# A nanobody against an HPt domain-containing protein

The starting design is a nanobody that sits against a mostly helical surface of an HPt domain-containing protein from Glaciimonas sp. PCH181. All structures and binding effects described here are predicted by computation, and none is measured in the laboratory.

Target sequence: MGAKTMMENAEENTGPDAELALLIQALGRDYADKLPAKFAQMFAALQNVRDNLDNALKRKEAVSELFHLLHSLSGSAGSFGFNTLGAQARQLEHKMTATMAADVWSESALTELRVGLSELEAHLPVMTIANPQQQDA

Starting nanobody: QVQLVQSGGGLVQAGGSLRLSCAASVRISSLYRIGWYRQAPGKQRELVADISGDGDINYADSGKGRFTISRDNAKNTVYLQMNRLKPEDTAVYYCHALLLGEGFSNAWGQGTQVTVSS

Folding the sequences together gives this model.
């Protein structure tokens, strides 16, 4: 009686649904572990925009690098359980798109982008330490 | 080279409505974003609304609740429906597309005048 019931209940924790849940959590943690490096890349690209204001070709290359990093973040974060991060990155992406259209890289535009990236990054320790899916709840 | 051809615009009284159209020479889904900017006399060109290839919409605050952007992928066309127009909406409206590749590039339509009389 008890042995059969215990064996059936034990297999529920190792069944296909439990294995999928563990895989999803592992993918979310792996994604989160890479976020600090992604932010470092975005800050470096923003600095390259500032360092190349007088060189239109290099400035455009740096802007493109920053944009593609931000676009990748905004498009992928929700898929790995970071919906709030993805939504906030999308808002910053919209601001960057408007700056790219105007092609005016003033000190205020650069500062707004830097502050925006810093605000996104400020939430990373909470997300990477806690359960990634908790960010959406 | 992406070409954007605008239609619509004109003179309308305050409270009225206009619909702007912008036909692209390529599929809308191949563009990162397409939409409208406007420039009033003496002011900088500003975003009004845009939409991404996958349907993400962004509205500027000035027209939010009154303006609606939409697309018809079969016609490679986006529309801006502008309702409850105010004299402050008077501007030249430009269709804009942002294209992505190894870098990025902008494409602009020819512009159309929208004039809202009181």
């Amino acid at each position: 009686m008890g042995a059969k019931t215990m064996m059936e209940n034990a297999e529920e924790n190792t069944g296909p649904d439990a294995e999928l849940a563990l895989l999803i959590q592992a993918l979310g943690r792996d994604y989160a572990d890479k976020l600090p490096a992604k932010f470092a890349q975005m800050f470096a690209a923003l600095q390259n925009v500032r360092d190349n204001l007088d060189n239109a070709l290099k400035r455009k290359e740096a802007v493109s690098e920053l944009f593609h990093l931000l676009h990748s973040l905004s498009g992928s974060a929700g898929s790995f359980g970071f919906n709030t991060l993805g939504a906030q990155a999308r808002q910053l992406e919209h601001k960057m798109t408007a700056t790219m259209a105007a092609d005016v890289w003033s000190e205020s535009a650069l500062t707004e982008l830097r502050v925006g990236l810093s605000e996104l990054e400020a939430h990373l320790p909470v997300m990477t330490i806690a359960n990634p899916q908790q960010q959406d709840a | 080279q992406v070409q954007l051809v605008q239609s619509g615009g004109g003179l309308v009284q305050a409270g009225g409505s206009l619909r702007l159209s912008c036909a692209a020479s390529v599929r809308i889904s191949s563009l990162y974003r397409i939409g409208w900017y406007r420039q009033a006399p003496g002011k900088q060109r500003e975003l009004v609304a845009d939409i991404s290839g996958d349907g993400d919409i962004n509205y500027a605050d000035s027209g939010k609740g009154r303006f609606t952007i939409s697309r018809d992928n079969a016609k490679n066309t986006v529309y801006l429906q502008m309702n409850r127009l105010k004299p402050e909406d008077t501007a030249v409206y430009y269709c804009h597309a942002l294209l992505l590749g190894e870098g990025f590039s902008n494409a602009w339509g020819q512009g159309t005048q929208v004039t809202v009389s009181s």

Residues are numbered sequentially along each chain, without an antibody scheme. In CDR3, Phe104 rests against target Lys60, Val63, Ser64 and Met100, and Asn106 hydrogen-bonds to the backbone of that methionine. Binder Leu98 meets target Thr97 and Met100, while binder Leu100 meets target Phe67.

Tyr32 of CDR1 lies against target Phe67, His71 and Thr97 and hydrogen-bonds to target Glu93. Asp56 and Asn58 of CDR2 engage target His94, and binder Tyr37, His96 and Trp108 gather around target Ala101.

## 1. G101S/G103P

With G101S/G103P in CDR3, the nanobody is predicted to bind better, and this variant becomes the parent sequence. Both glycines only graze the target. Ser101 does little more, but Pro103 settles against target Leu57, Lys60 and Glu61, and the backbone hydrogen bond of binder Phe104 moves from target Lys60 to Ser64. Proline may help by adding surface and stiffening the loop, though neither mutation is tested alone.

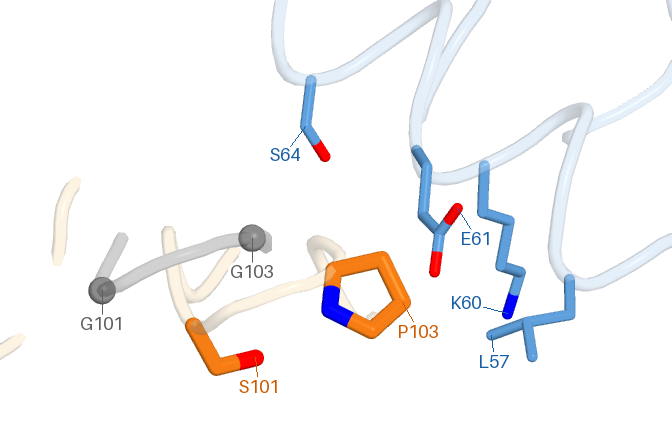
G103P and G101S beside target Leu57, Lys60, Glu61 and Ser64, with old side chains in gray, new ones in orange and target residues in blue. Each close-up shows one of several predicted models, with close polar atoms joined by dashes; the text goes by what most predictions agree on, which may be fewer bonds.

## 2. L100P

The CDR3 variant L100P is expected to be a stronger binder and is carried forward. Leucine lies against target Phe67, whereas proline has no lasting contact. Binder Leu98 now reaches Phe67, binder Asp56 meets target Arg90, and binder Tyr32 loses its hydrogen bond to target Glu93. The benefit is probably indirect, perhaps through the shape of the loop.

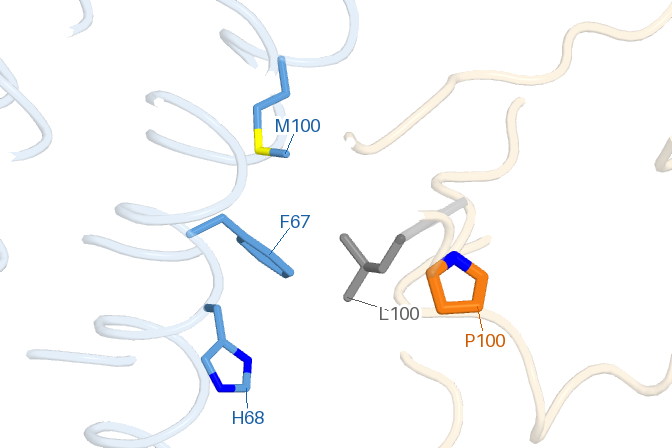
L100P with target Phe67, His68 and Met100.

## 3. Y32L/S52G/F104W

Y32L/S52G/F104W, one mutation in each CDR, gives a design predicted to bind better, which becomes the new parent sequence. Leu32 touches target Phe67 as the tyrosine does, and position 52 has no regular partner before or after.

Trp104 keeps phenylalanine's packing partners and adds target Ser64, Asp103 and Trp105. A backbone hydrogen bond to Ser64 goes, but the indole NH donates one to the backbone of target Lys60. Binder Asn106 also gains a bond to the backbone of target Ala101. These contacts look useful, but the gain cannot be assigned to any one mutation.

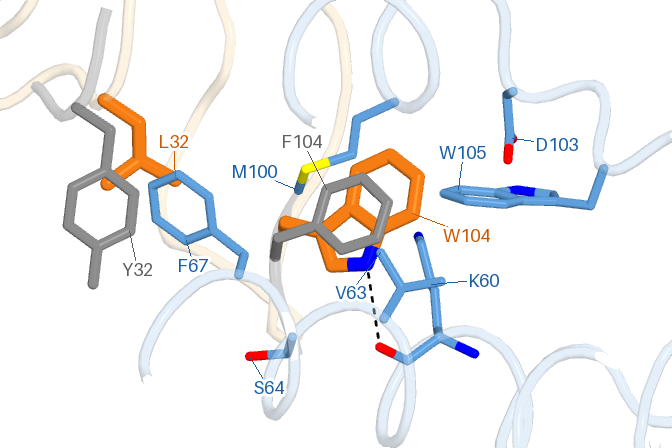
F104W and Y32L among target Lys60, Val63, Ser64, Phe67, Met100, Asp103 and Trp105.

## 4. L98Y/E102R

Predicted binding is far worse with L98Y/E102R in CDR3, so the parent sequence stays. Tyr98 keeps leucine's contact with target Met100 but loses Thr97, and Arg102 gives up a glancing touch on target Lys60. Binder Pro103 and Trp104 also lose contacts, suggesting that the bulkier ring or the reversed charge unsettles the loop.

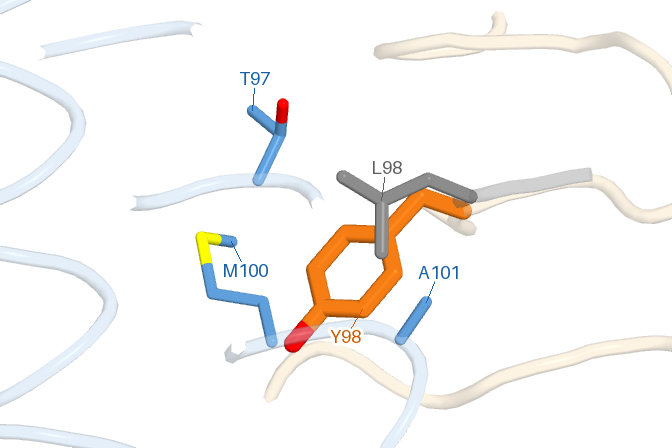
L98Y next to target Thr97, Met100 and Ala101.

## 5. W104Y/N106F

W104Y/N106F is expected to be a weaker binder and is set aside. Tyr104 covers much of tryptophan's site but misses target Asp103 and Trp105. Phe106 lies against target Met100 and Ala101, yet its ring cannot hydrogen-bond to their backbone as asparagine's amide does. Losing these polar links is a plausible cost.

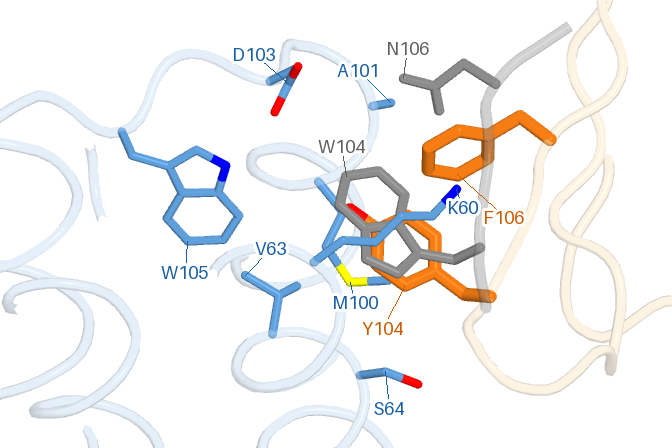
W104Y and N106F with target Lys60, Met100, Ala101, Asp103 and Trp105.

## 6. P103G/W104D

A much weaker binder is expected from P103G/W104D, and neither mutation is kept. Both new residues merely brush target Lys60, leaving the surface under Pro103 and Trp104 largely unengaged. Glycine probably loosens the loop, while a charged aspartate seems ill suited to the nonpolar side chains of target Val63 and Met100.

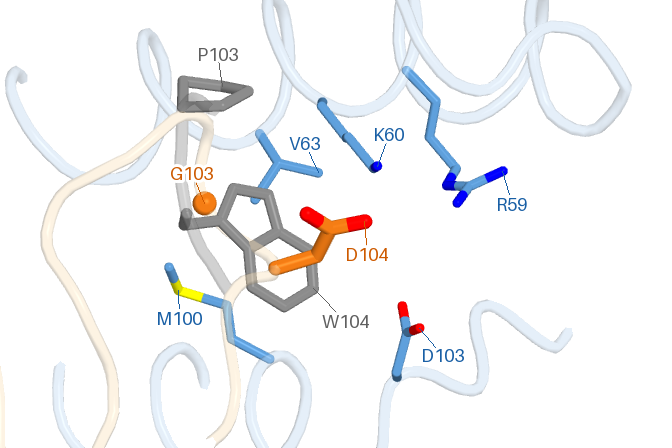
W104D and P103G near target Arg59, Lys60, Val63, Met100 and Asp103, with the old binder laid onto the new pose.

## 7. N58Y/W104F

The N58Y/W104F variant is predicted to bind far worse and is dropped. In CDR2, Tyr58 still touches target His94 but lacks asparagine's hydrogen bond to it. Phe104 holds target Lys60, Val63 and Met100 without reaching Asp103 or Trp105. Since phenylalanine serves in earlier parents, the lost His94 bond may account for part of the drop, though the effects are not separated.

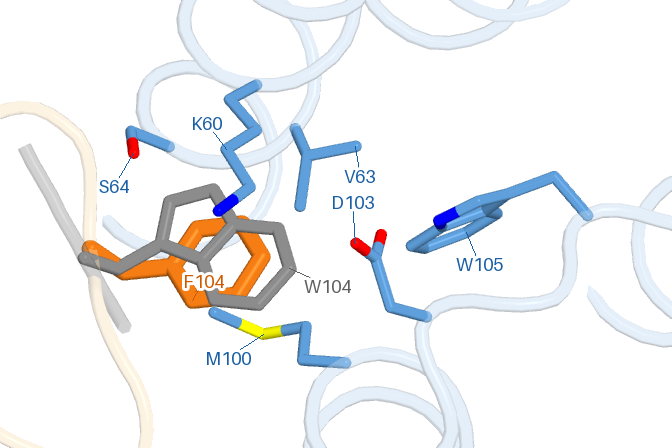
W104F against target Lys60, Val63, Ser64, Met100, Asp103 and Trp105.

## 8. L32V/D56E/N106V

Combining L32V/D56E/N106V is expected to make a much weaker binder, leaving the parent sequence in place. Val32 preserves the contact with target Phe67. Glu56 still bonds to target His94 but loses the salt bridge to Arg90, suggesting that length matters as well as charge. Val106 has no amide to offer the backbone of target Met100 and Ala101, and binder Trp104 slips away from target Asp103 and Trp105.

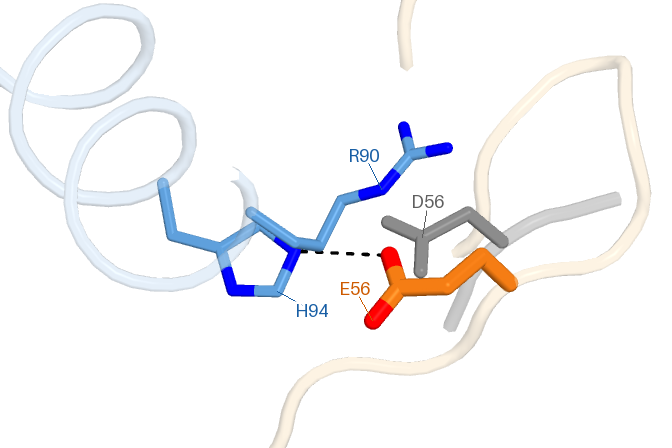
D56E beside target Arg90 and His94.

## 9. L98I/E102A/N106G

L98I/E102A/N106G, all in CDR3, is predicted to bind much worse and is not retained. Ile98 keeps target Thr97 but loses Met100, Ala102 sits clear of the target, and Gly106 forfeits all of asparagine's contacts. Hydrogen bonds from binder Asn58 to target His94 and from the binder Trp104 backbone to target Lys60 also go, so the disturbance appears to spread.

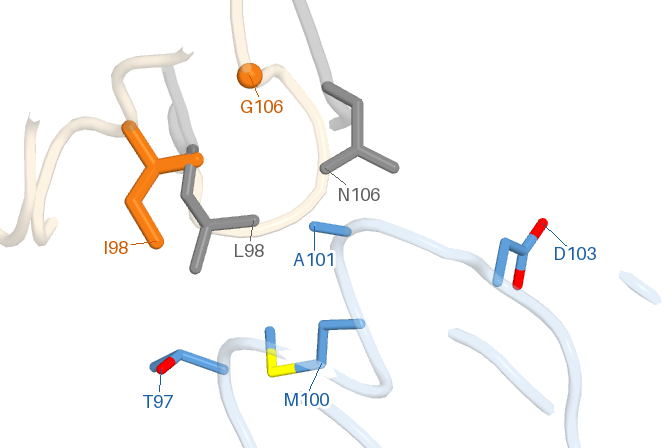
N106G and L98I with target Thr97, Met100, Ala101 and Asp103.

## 10. D54H/D56R

With D54H/D56R in CDR2, the nanobody is expected to be a weaker binder, and the parent sequence stands. Both aspartates form salt bridges with target Arg90. His54 makes no lasting contact, while Arg56 loses the bond to target His94 and puts a positive charge beside Arg90. Trading attraction for repulsion is the likely penalty.

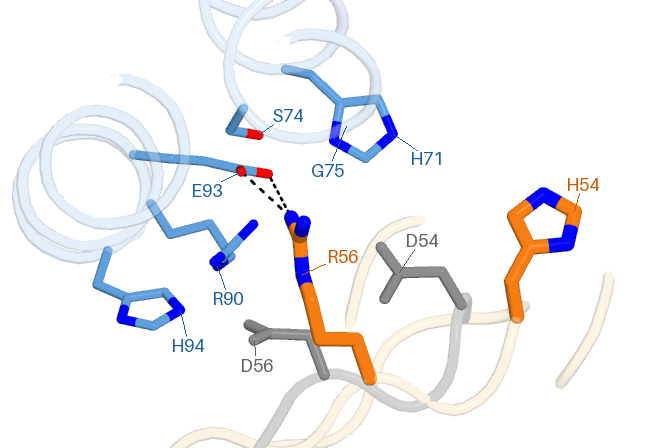
D56R and D54H near target His71, Arg90, Glu93 and His94.

## 11. D50N

D50N leaves predicted binding about the same and is not adopted. This CDR2 aspartate only skims target Thr97, and asparagine has no consistent contact. Its charge seems to matter little.

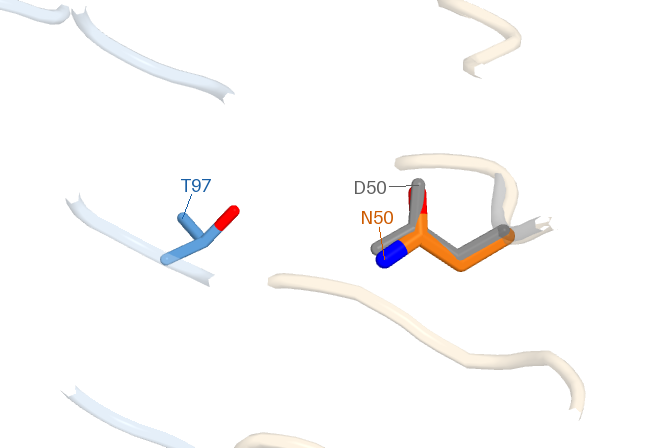
D50N near target Thr97.

## 12. D54E/D56N/N106R

Far worse binding is predicted for D54E/D56N/N106R, which is discarded. Glu54 maintains a salt bridge to target Arg90, and Arg106 maintains the bonds to the backbone of target Met100 and Ala101. Neutral Asn56, however, loses both the Arg90 bridge and the hydrogen bond to target His94. The nanobody shifts, and its Asn58 also leaves His94. New bonds to target Thr97 and Ala101 apparently do not compensate.

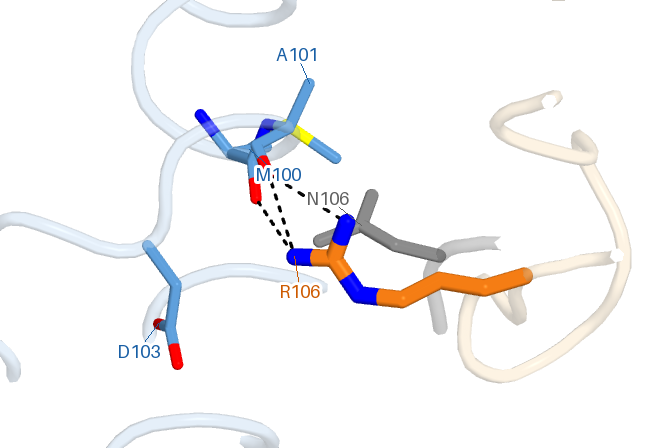
N106R beside target Met100, Ala101 and Asp103.

## 13. R33Q/D56S/P103H

R33Q/D56S/P103H is expected to be a far weaker binder, so the parent sequence is unchanged. In CDR1, Gln33 removes a positive charge near target Arg90 and hydrogen-bonds to target Thr97. His103 bonds to target Glu61, although binder Glu102 now sits near that like charge. Ser56 loses aspartate's hold on target Arg90 and His94, which may outweigh the new bonds.

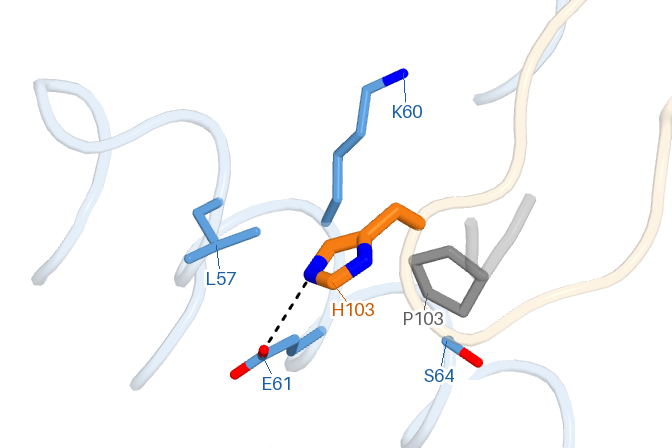
P103H with target Leu57, Lys60, Glu61 and Ser64.

## 14. W104V

W104V is predicted to bind about as well as the parent sequence, which is retained. Valine reaches only target Ser64 and Met100, with a backbone hydrogen bond to Ser64. Binder Leu98 regains target Phe67, while binder Asn106 loses target Ala101. Tryptophan's broad footprint therefore seems dispensable, and the accompanying mutations may matter considerably in variants 3, 5 and 7.

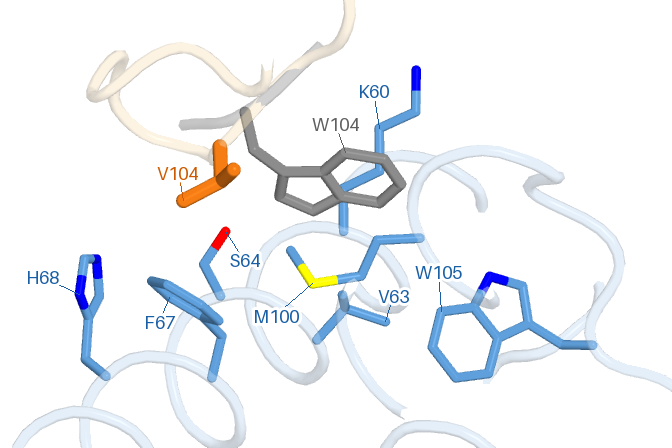
W104V among target Lys60, Val63, Ser64, Phe67, Met100 and Trp105.

## 15. D54E/D56G/H96Y

The nanobody carrying D54E/D56G/H96Y is predicted to bind far worse and is not kept. In the parent sequence, both aspartates pair with target Arg90, and binder His96 touches target Ala101. The variant cannot be placed reliably on the target, so no new contacts are available to explain the result.

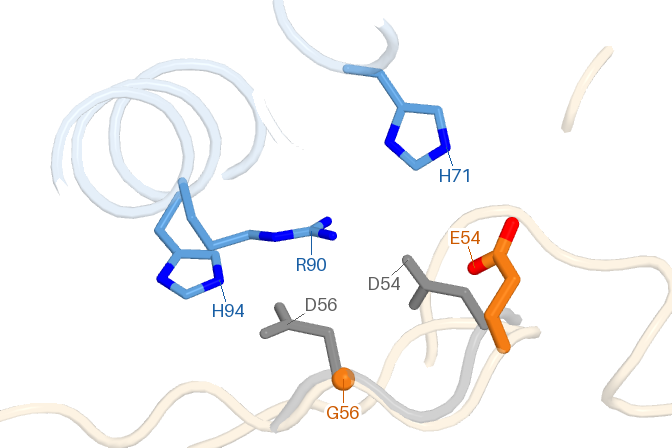
D54E and D56G near target His71, Arg90 and His94, with the variant laid onto the parent's pose.

## The final design and what the target favors

Variant 3 is the best overall. It carries Y32L/S52G/L100P/G101S/G103P/F104W, has a confidently modelled interface, and is expected to be a far stronger binder than the starting design.

Final sequence: QVQLVQSGGGLVQAGGSLRLSCAASVRISSLLRIGWYRQAPGKQRELVADIGGDGDINYADSGKGRFTISRDNAKNTVYLQMNRLKPEDTAVYYCHALLPSEPWSNAWGQGTQVTVSS

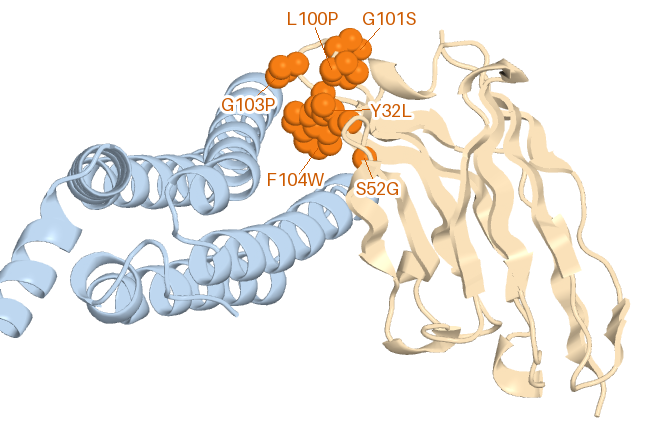
The whole final complex, with the target in pale blue, the binder in pale orange and side chains that differ from the start as orange spheres.

The predictions favor a polar, acidic CDR2 facing target Arg90 and His94, with an acid at binder position 54, aspartate at 56 and a hydrogen-bonding asparagine at 58. Every variant that replaces Asp56, even with glutamate, is predicted to bind worse, although each carries other mutations too.

In CDR3, they favor proline at 100, probably for loop shape, and Ser101 together with Pro103, which lies on the target helix around Lys60. Binder position 104 suits a nonpolar side chain against target Met100, with tryptophan and valine about equal. Binder Leu98 appears worth keeping for its packing on target Thr97 and Met100, as does binder Asn106 for its bonds to the target backbone, though both are tested only in combinations.

The predictions argue against positive charge facing target Arg90, a flexible and charged replacement for binder positions 103 and 104, and trading the hydrogen bonds of binder Asn58 or Asn106 for bulk.